The target is a bacterial type 2 mannose-6-phosphate isomerase.

Target sequence: MPKIENKPWGTFENILDETYCKVKRIIIKPGERPSYQYHYKRSEHWIIVSGSAKVTLEGEEKEFSVGDYIYIPLKAKHRVENIGKNDLIFIEIQTGQYFGEDDIVRVSNDYV

Starting minibinder sequence: DEEEEEEELLELFYEIGKEIGEELSEEFGFSEEEIELFAKIFAIAAFYAVEEKDPEEAVELAANATLSALMTAKEEREEEKKQ

Backbone model:
């Protein structure tokens, strides 16, 4: 049964939890952005299914929309921002050796 | 009801993903476990994409993105073995 986690920027929901892969549905409210972060033991693969995003990857900013795929390599600093007027929804596929939240290193965070 | 309709749509996309994953397995060498994973990820992606795109576009988007994710993950596993 998926569990929705509420955050200041929106929500995430765990949809699939397999041995080598974890899938989340991420919803980011207009104008919000999660922390600028990286992780050592997992890569992430994002599929934008609704809305518009600005993604910062190792300092380089690009804009994405529905249908776009974004690859986040191991140890790459990344941040997604909802630049639209509606919710940004994307599917986050995590692959790698370990998916624990204690592998996340937050470089900066708009929320306390 | 909405929950029942959503389950039916998700199951339809899962079956489509199984067919696509099986076809792709001949070219890319997916195991049965990888085909199953393809189908599950594809279904999730297509299910949410169809809110913005017609069904044919949602299927194409989901298949391309799911293949990219699984192939990239496979490459990462192969590179780790070389280290």

All structures and binding outcomes described here are computed predictions, not measurements.

## Step 1: A69L and E76D

Q: How do A69L and E76D, in the binder's helix 3, look for binding?

A: Poor; predicted binding deteriorates sharply against the starting design, which remains the parent. There, binder A69 rests against target H45, and binder E76 hydrogen-bonds to target S43 and Y71. The variant cannot be placed reliably. Leucine may crowd the site, or the shorter aspartate may miss its partners.

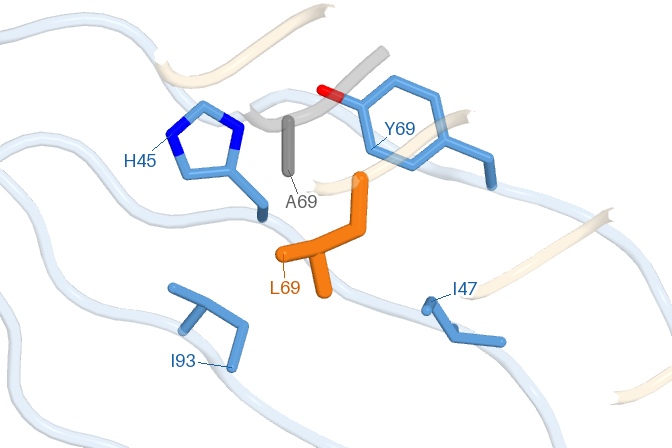
A69L beside target H45, I47, Y69 and I93, with the old side chain gray, the new one orange and target residues blue. Each close-up shows one of several predicted models, with close polar atoms joined by dashes; some don't hold up in repeat predictions, and the text doesn't count them.

## Step 2: A45K and L61F

Q: Do A45K and L61F leave binding better or worse than the parent's?

A: Far worse, the prediction says. Binder A45, in helix 2, grazes target I47, V49 and I91, while binder L61 meets target V66 and G67. No dependable complex emerges after the substitutions, perhaps because lysine brings a charge into a hydrophobic patch or phenylalanine needs more room.

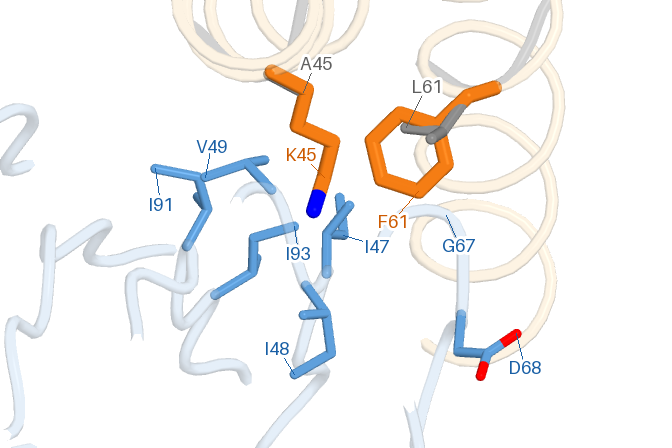
A45K and L61F overlaid on the parent's pose, near target I47, V49, G67 and I91.

## Step 3: A49L and D54N

Q: Do A49L and D54N compromise recognition of the target?

A: No, predicted recognition improves greatly. In helix 2, alanine only brushes target V49, whereas leucine settles against it. Binder loop position 54 has no lasting contact either way, and binder I41 loses target V23. The added hydrophobic packing is the likelier cause, though neither substitution is tested alone. Both carry forward into the new parent.

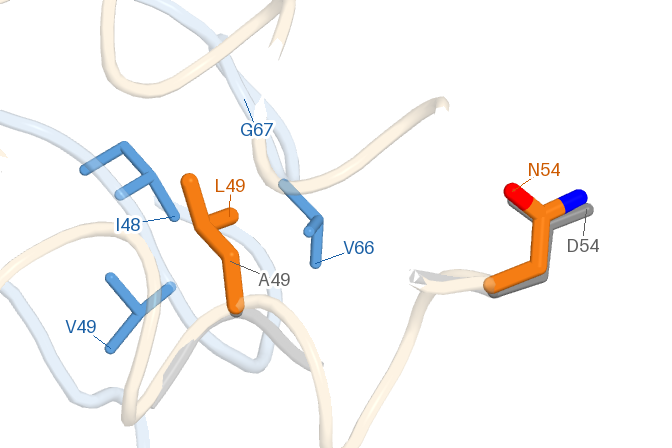
A49L and D54N, shown with target I48, V49, V66 and G67.

## Step 4: Y48Q and S68Y

Q: Can you tell me if Y48Q and S68Y compromise binding?

A: Yes, modelled binding is compromised. Binder Y48 lies across target R25, V49 and I91, and glutamine gives up I91. Binder position 68 touches target Y69 as either serine or tyrosine. Losing the aromatic ring at 48 is a plausible cost.

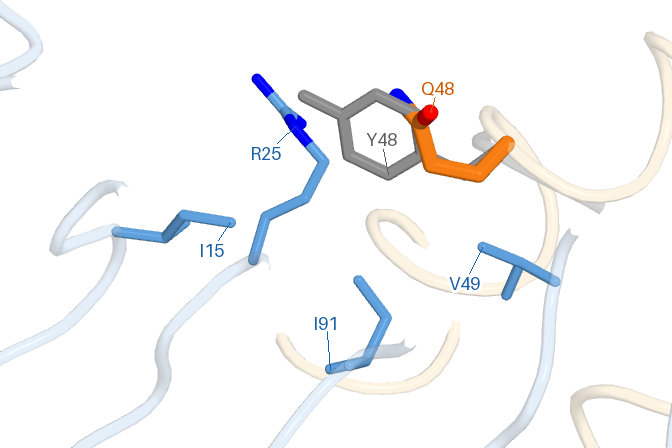
Y48Q among target I15, R25, V49 and I91.

## Step 5: L37Y and I44M

Q: How do L37Y and I44M, both in helix 2, look for binding?

A: Poor; binding is expected to deteriorate. Binder L37 contacts target C21, and tyrosine adds target L16, E18 and Y20. Methionine keeps the contacts with target I15 and I91. However, among other shifts, binder K40 loses its salt bridge to target E18, so the larger ring may disturb more than it contributes.

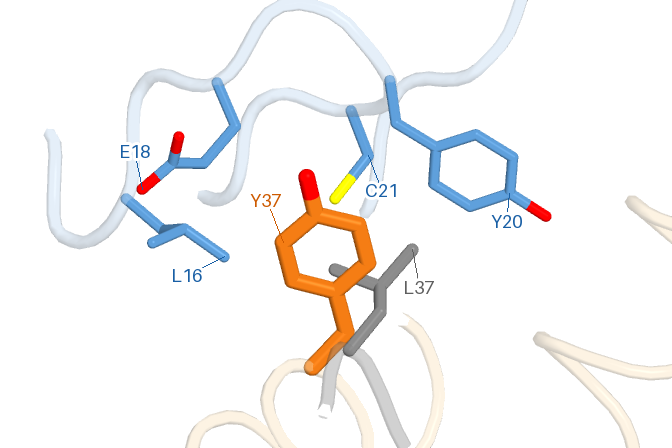
L37Y beside target L16, E18, Y20 and C21.

## Step 6: E51Q and E76Y

Q: Is binding better or worse with E51Q and E76Y?

A: Much worse, as computed. Binder position 51 makes no stable contact before or after. Tyrosine at 76 leans on target T95 and G96 but forfeits glutamate's hydrogen bonds to target S43 and Y71. Binder E52 also loses its bond to target S50. These polar losses may explain the drop.

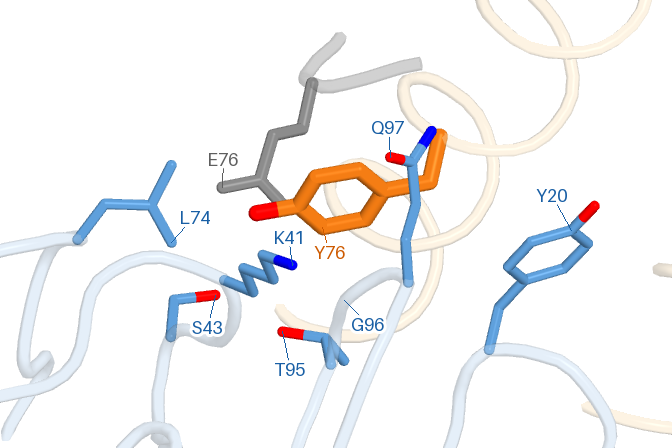
E76Y near target S43, T95 and G96, with the parent overlaid on the new pose.

## Step 7: L37M and Y48I

Q: Do L37M and Y48I compromise recognition?

A: Yes, predicted recognition is severely compromised. Methionine keeps target C21 and adds Y20, while isoleucine retains tyrosine's partners, target R25, V49 and I91. Those contacts explain little. Elsewhere, binder I44 loses target I91 and binder E52 loses its bond to target S50, suggesting that helix 2 sits differently.

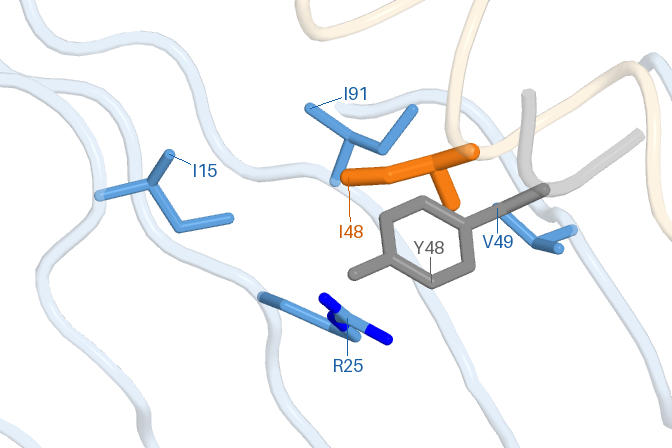
Y48I among target I15, R25, V49 and I91.

## Step 8: L49F and E80K

Q: Would you expect L49F and E80K to compromise binding?

A: Yes, computed binding weakens. Phenylalanine extends beyond leucine's partner, target V49, to target V66 and G67, but binder E52 parts from target S50. Binder position 80 only skims target Q97 with either charge. The ring may be too bulky to leave its neighbours undisturbed.

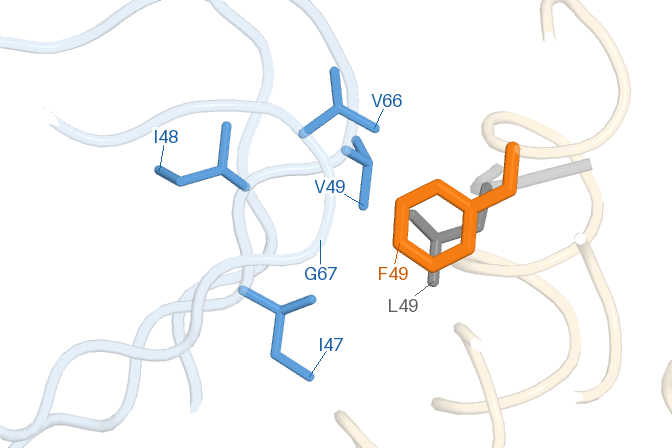
L49F near target I47, V49, V66 and G67.

## Step 9: E76Y and E80A

Q: How does pairing E76Y with E80A look for binding?

A: Poor; predicted binding deteriorates. Tyrosine keeps a hydrogen bond to target S43 and meets target L74, T95 and G96, but glutamate's bond to target Y71 disappears. Binder position 80 stays marginal, making the change at 76 the likelier cause.

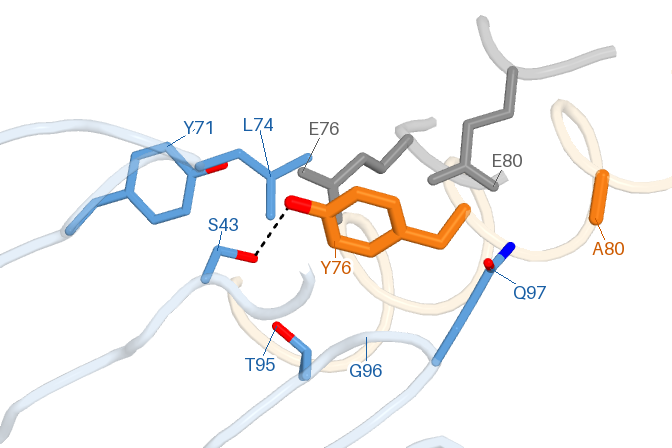
E76Y and E80A near target S43, Y71, L74 and Q97, with the parent overlaid on the new pose.

## Step 10: Y48H and E76Q

Q: Do Y48H and E76Q leave binding better or worse?

A: Worse, by prediction. Histidine gains a hydrogen bond to target R25 but loses tyrosine's contact with target I91. Glutamine keeps the bond to target Y71 but not to target S43. A neutral amide may hold these hydroxyls less well than a carboxylate does.

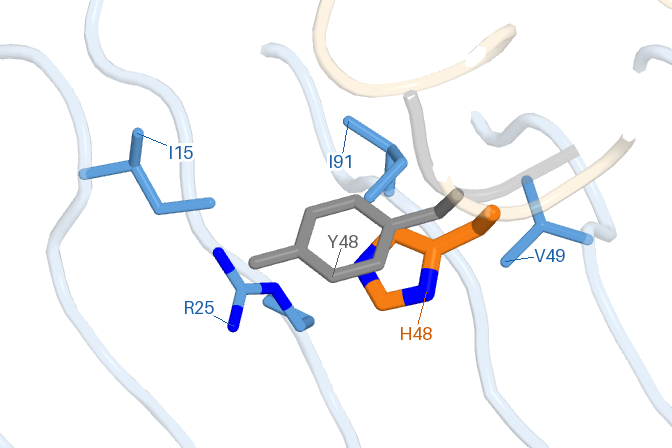
Y48H among target I15, R25, V49 and I91.

## Step 11: E52N and T72N

Q: Do E52N and T72N compromise recognition of the target?

A: No, modelled recognition improves. Binder position 52 trades a hydrogen bond to target S50 for one to the backbone of target V49, still touching target V66. Binder position 72 leaves target H45, stays against target Y71 and gains a bond to target Y69. Asparagine's short amide appears to suit one or both sites. This variant becomes the parent.

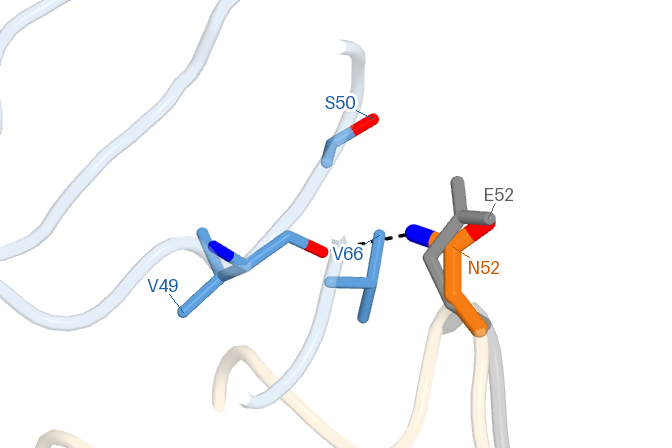
E52N beside target V49, S50 and V66.

## Step 12: A45V and E80A

Q: Can you tell me if A45V and E80A compromise binding?

A: No, predicted binding is intact and about equal. Valine engages target I47 and I91, where alanine made only glancing contact with the patch. Binder E80, which hydrogen-bonds to target Q97 in this parent, disengages as alanine. The effects may cancel, or both may be small. The parent is kept.

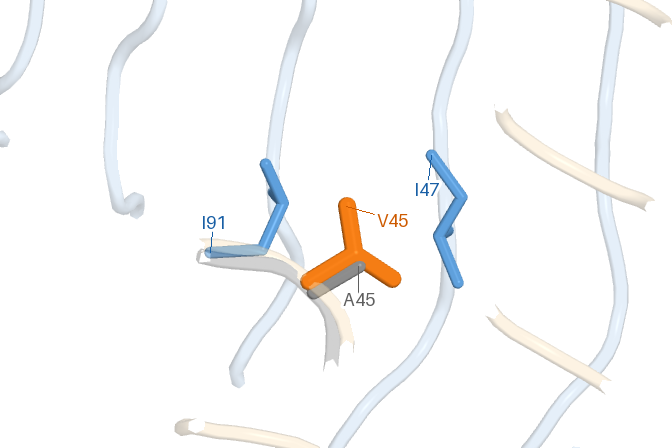
A45V beside target I47 and I91.

## Step 13: L37N and E76I

Q: How do L37N and E76I look for binding?

A: Poor; computed binding declines. Asparagine swaps leucine's contact with target C21 for a hydrogen bond to target Y20. Isoleucine's side chain cannot bond to target S43 or Y71, and binder N72 loses its bond to target Y69. The new bond apparently fails to compensate.

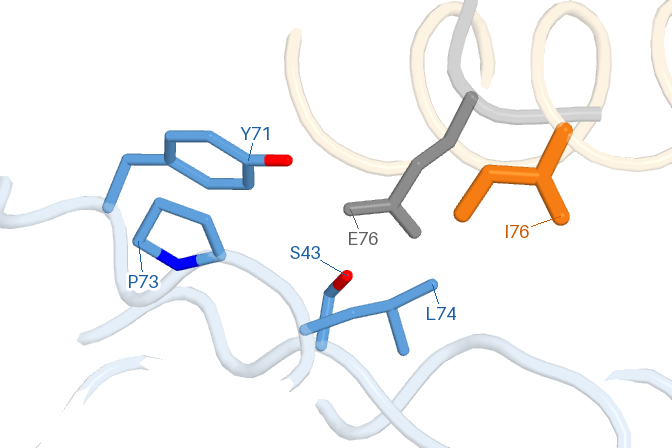
E76I near target S43, Y71, P73 and L74.

## Step 14: L49A and E76F

Q: Is binding better or worse than the parent's with L49A and E76F?

A: Worse, as modelled. Returning to alanine loosens the contact with target V49. Phenylalanine spreads over target Y20, L74, T95, G96 and Q97 but lacks glutamate's hydrogen bonds. Either loss could outweigh the broader packing.

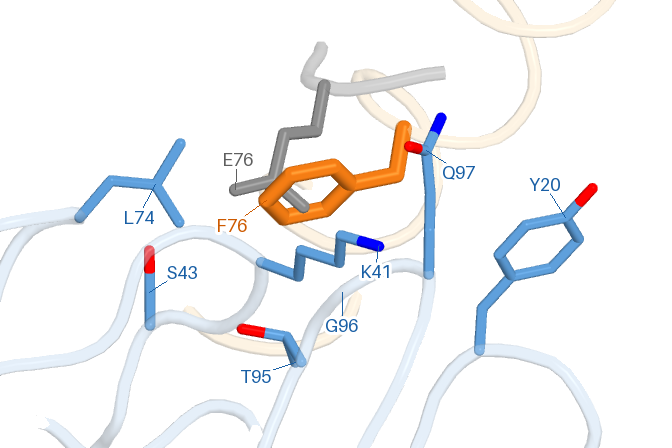
E76F near target Y20, L74, T95 and Q97, with the parent overlaid on the new pose.

## Step 15: A65G and E76Y

Q: Do A65G and E76Y compromise recognition?

A: Yes, recognition is predicted to suffer. Glycine removes the methyl group resting on target I47 and Y69, and may destabilize helix 3. Tyrosine keeps the contact with target L74 without bonding to target S43 or Y71, and binder E80 loses its bond to target Q97.

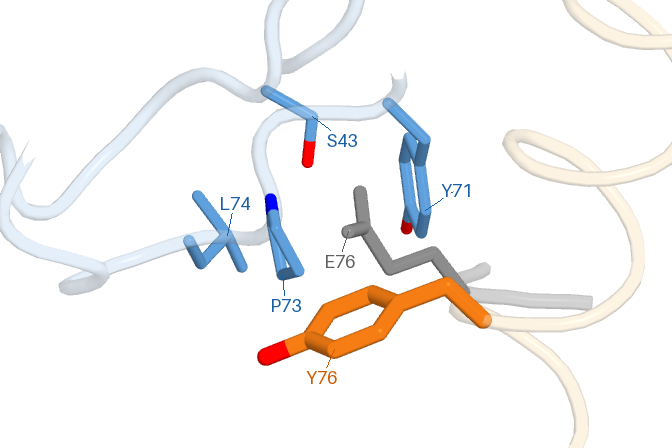
E76Y near target S43, Y71, P73 and L74.

## Step 16: E33R and L49K

Q: Would you expect E33R and L49K to compromise binding?

A: Yes, predicted binding falls steeply. Arginine, in helix 2, reaches target Y20, where glutamate had no regular partner. Lysine touches target V49 as leucine did, but binder N52 loses its backbone bond there and binder K53 leaves target V66. A charge probably sits badly on this hydrophobic patch.

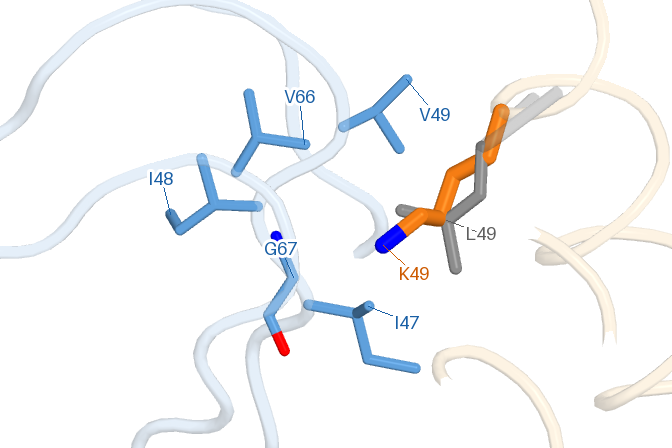
L49K near target I47, V49, V66 and G67.

## Step 17: I44Y and E76L

Q: How do I44Y and E76L look for binding?

A: Poor; modelled binding deteriorates. Binder I44 nestles among target I15, V23 and I91, whereas tyrosine keeps only I15, perhaps because its ring fits poorly. Leucine meets target L74 and T95 but cannot replace glutamate's hydrogen bonds. Binder N72 also switches its bond from target Y69 to H45.

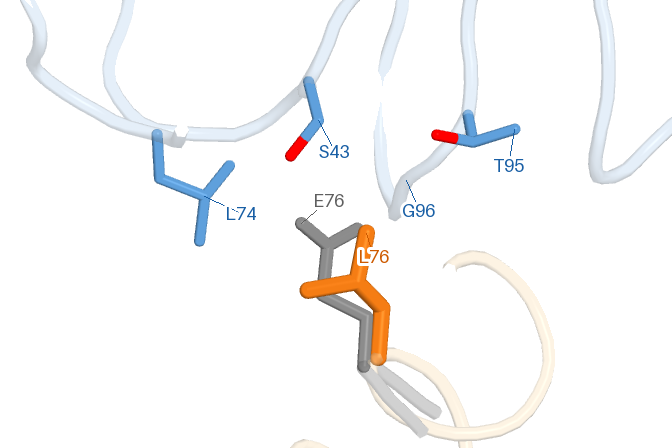
E76L near target S43, L74, T95 and G96, with the parent overlaid on the new pose.

## What the predictions favor

The best design comes from step 11. It carries A49L, E52N, D54N and T72N, and is predicted to bind far better than the starting design.

Final sequence: DEEEEEEELLELFYEIGKEIGEELSEEFGFSEEEIELFAKIFAIAAFYLVENKNPEEAVELAANATLSALMNAKEEREEEKKQ

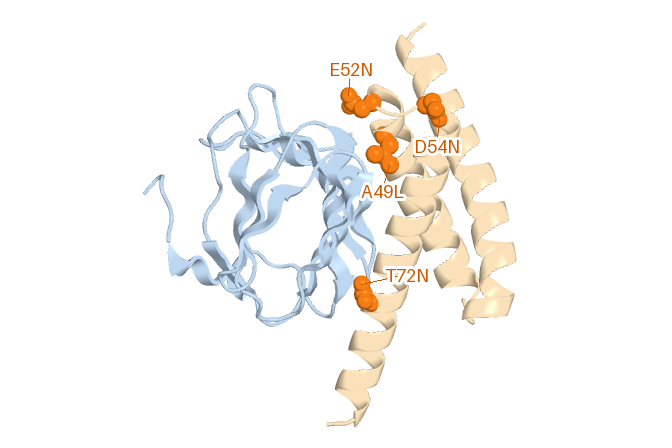
The final complex, with the target pale blue, the binder pale orange and side chains that differ from the start as orange spheres.

The predictions favor hydrophobic side chains from helices 2 and 3 laid across the target's strands. Binder I44 and Y48 together cover target I15, V23, R25, V49 and I91. Leucine at binder position 49 meets target V49, and designs with alanine, phenylalanine or lysine there fare worse. Small alanines at binder positions 65 and 69 sit against target I47 and H45, respectively.

Around this core, they favor well-placed polar groups: binder K40 paired with target E18, asparagines at 52 and 72 bonding to the target's V49 backbone and Y69, and glutamate at 76 bridging target S43 and Y71. Every variant that replaces binder E76 or Y48 is predicted to bind worse, although substitutions always come in pairs, so individual roles remain inferences.

The predictions argue against placing lysine in the hydrophobic patch at binder position 45 or 49, replacing binder L37 with residues that reach target Y20, and trading binder E76's hydrogen bonds for bulk.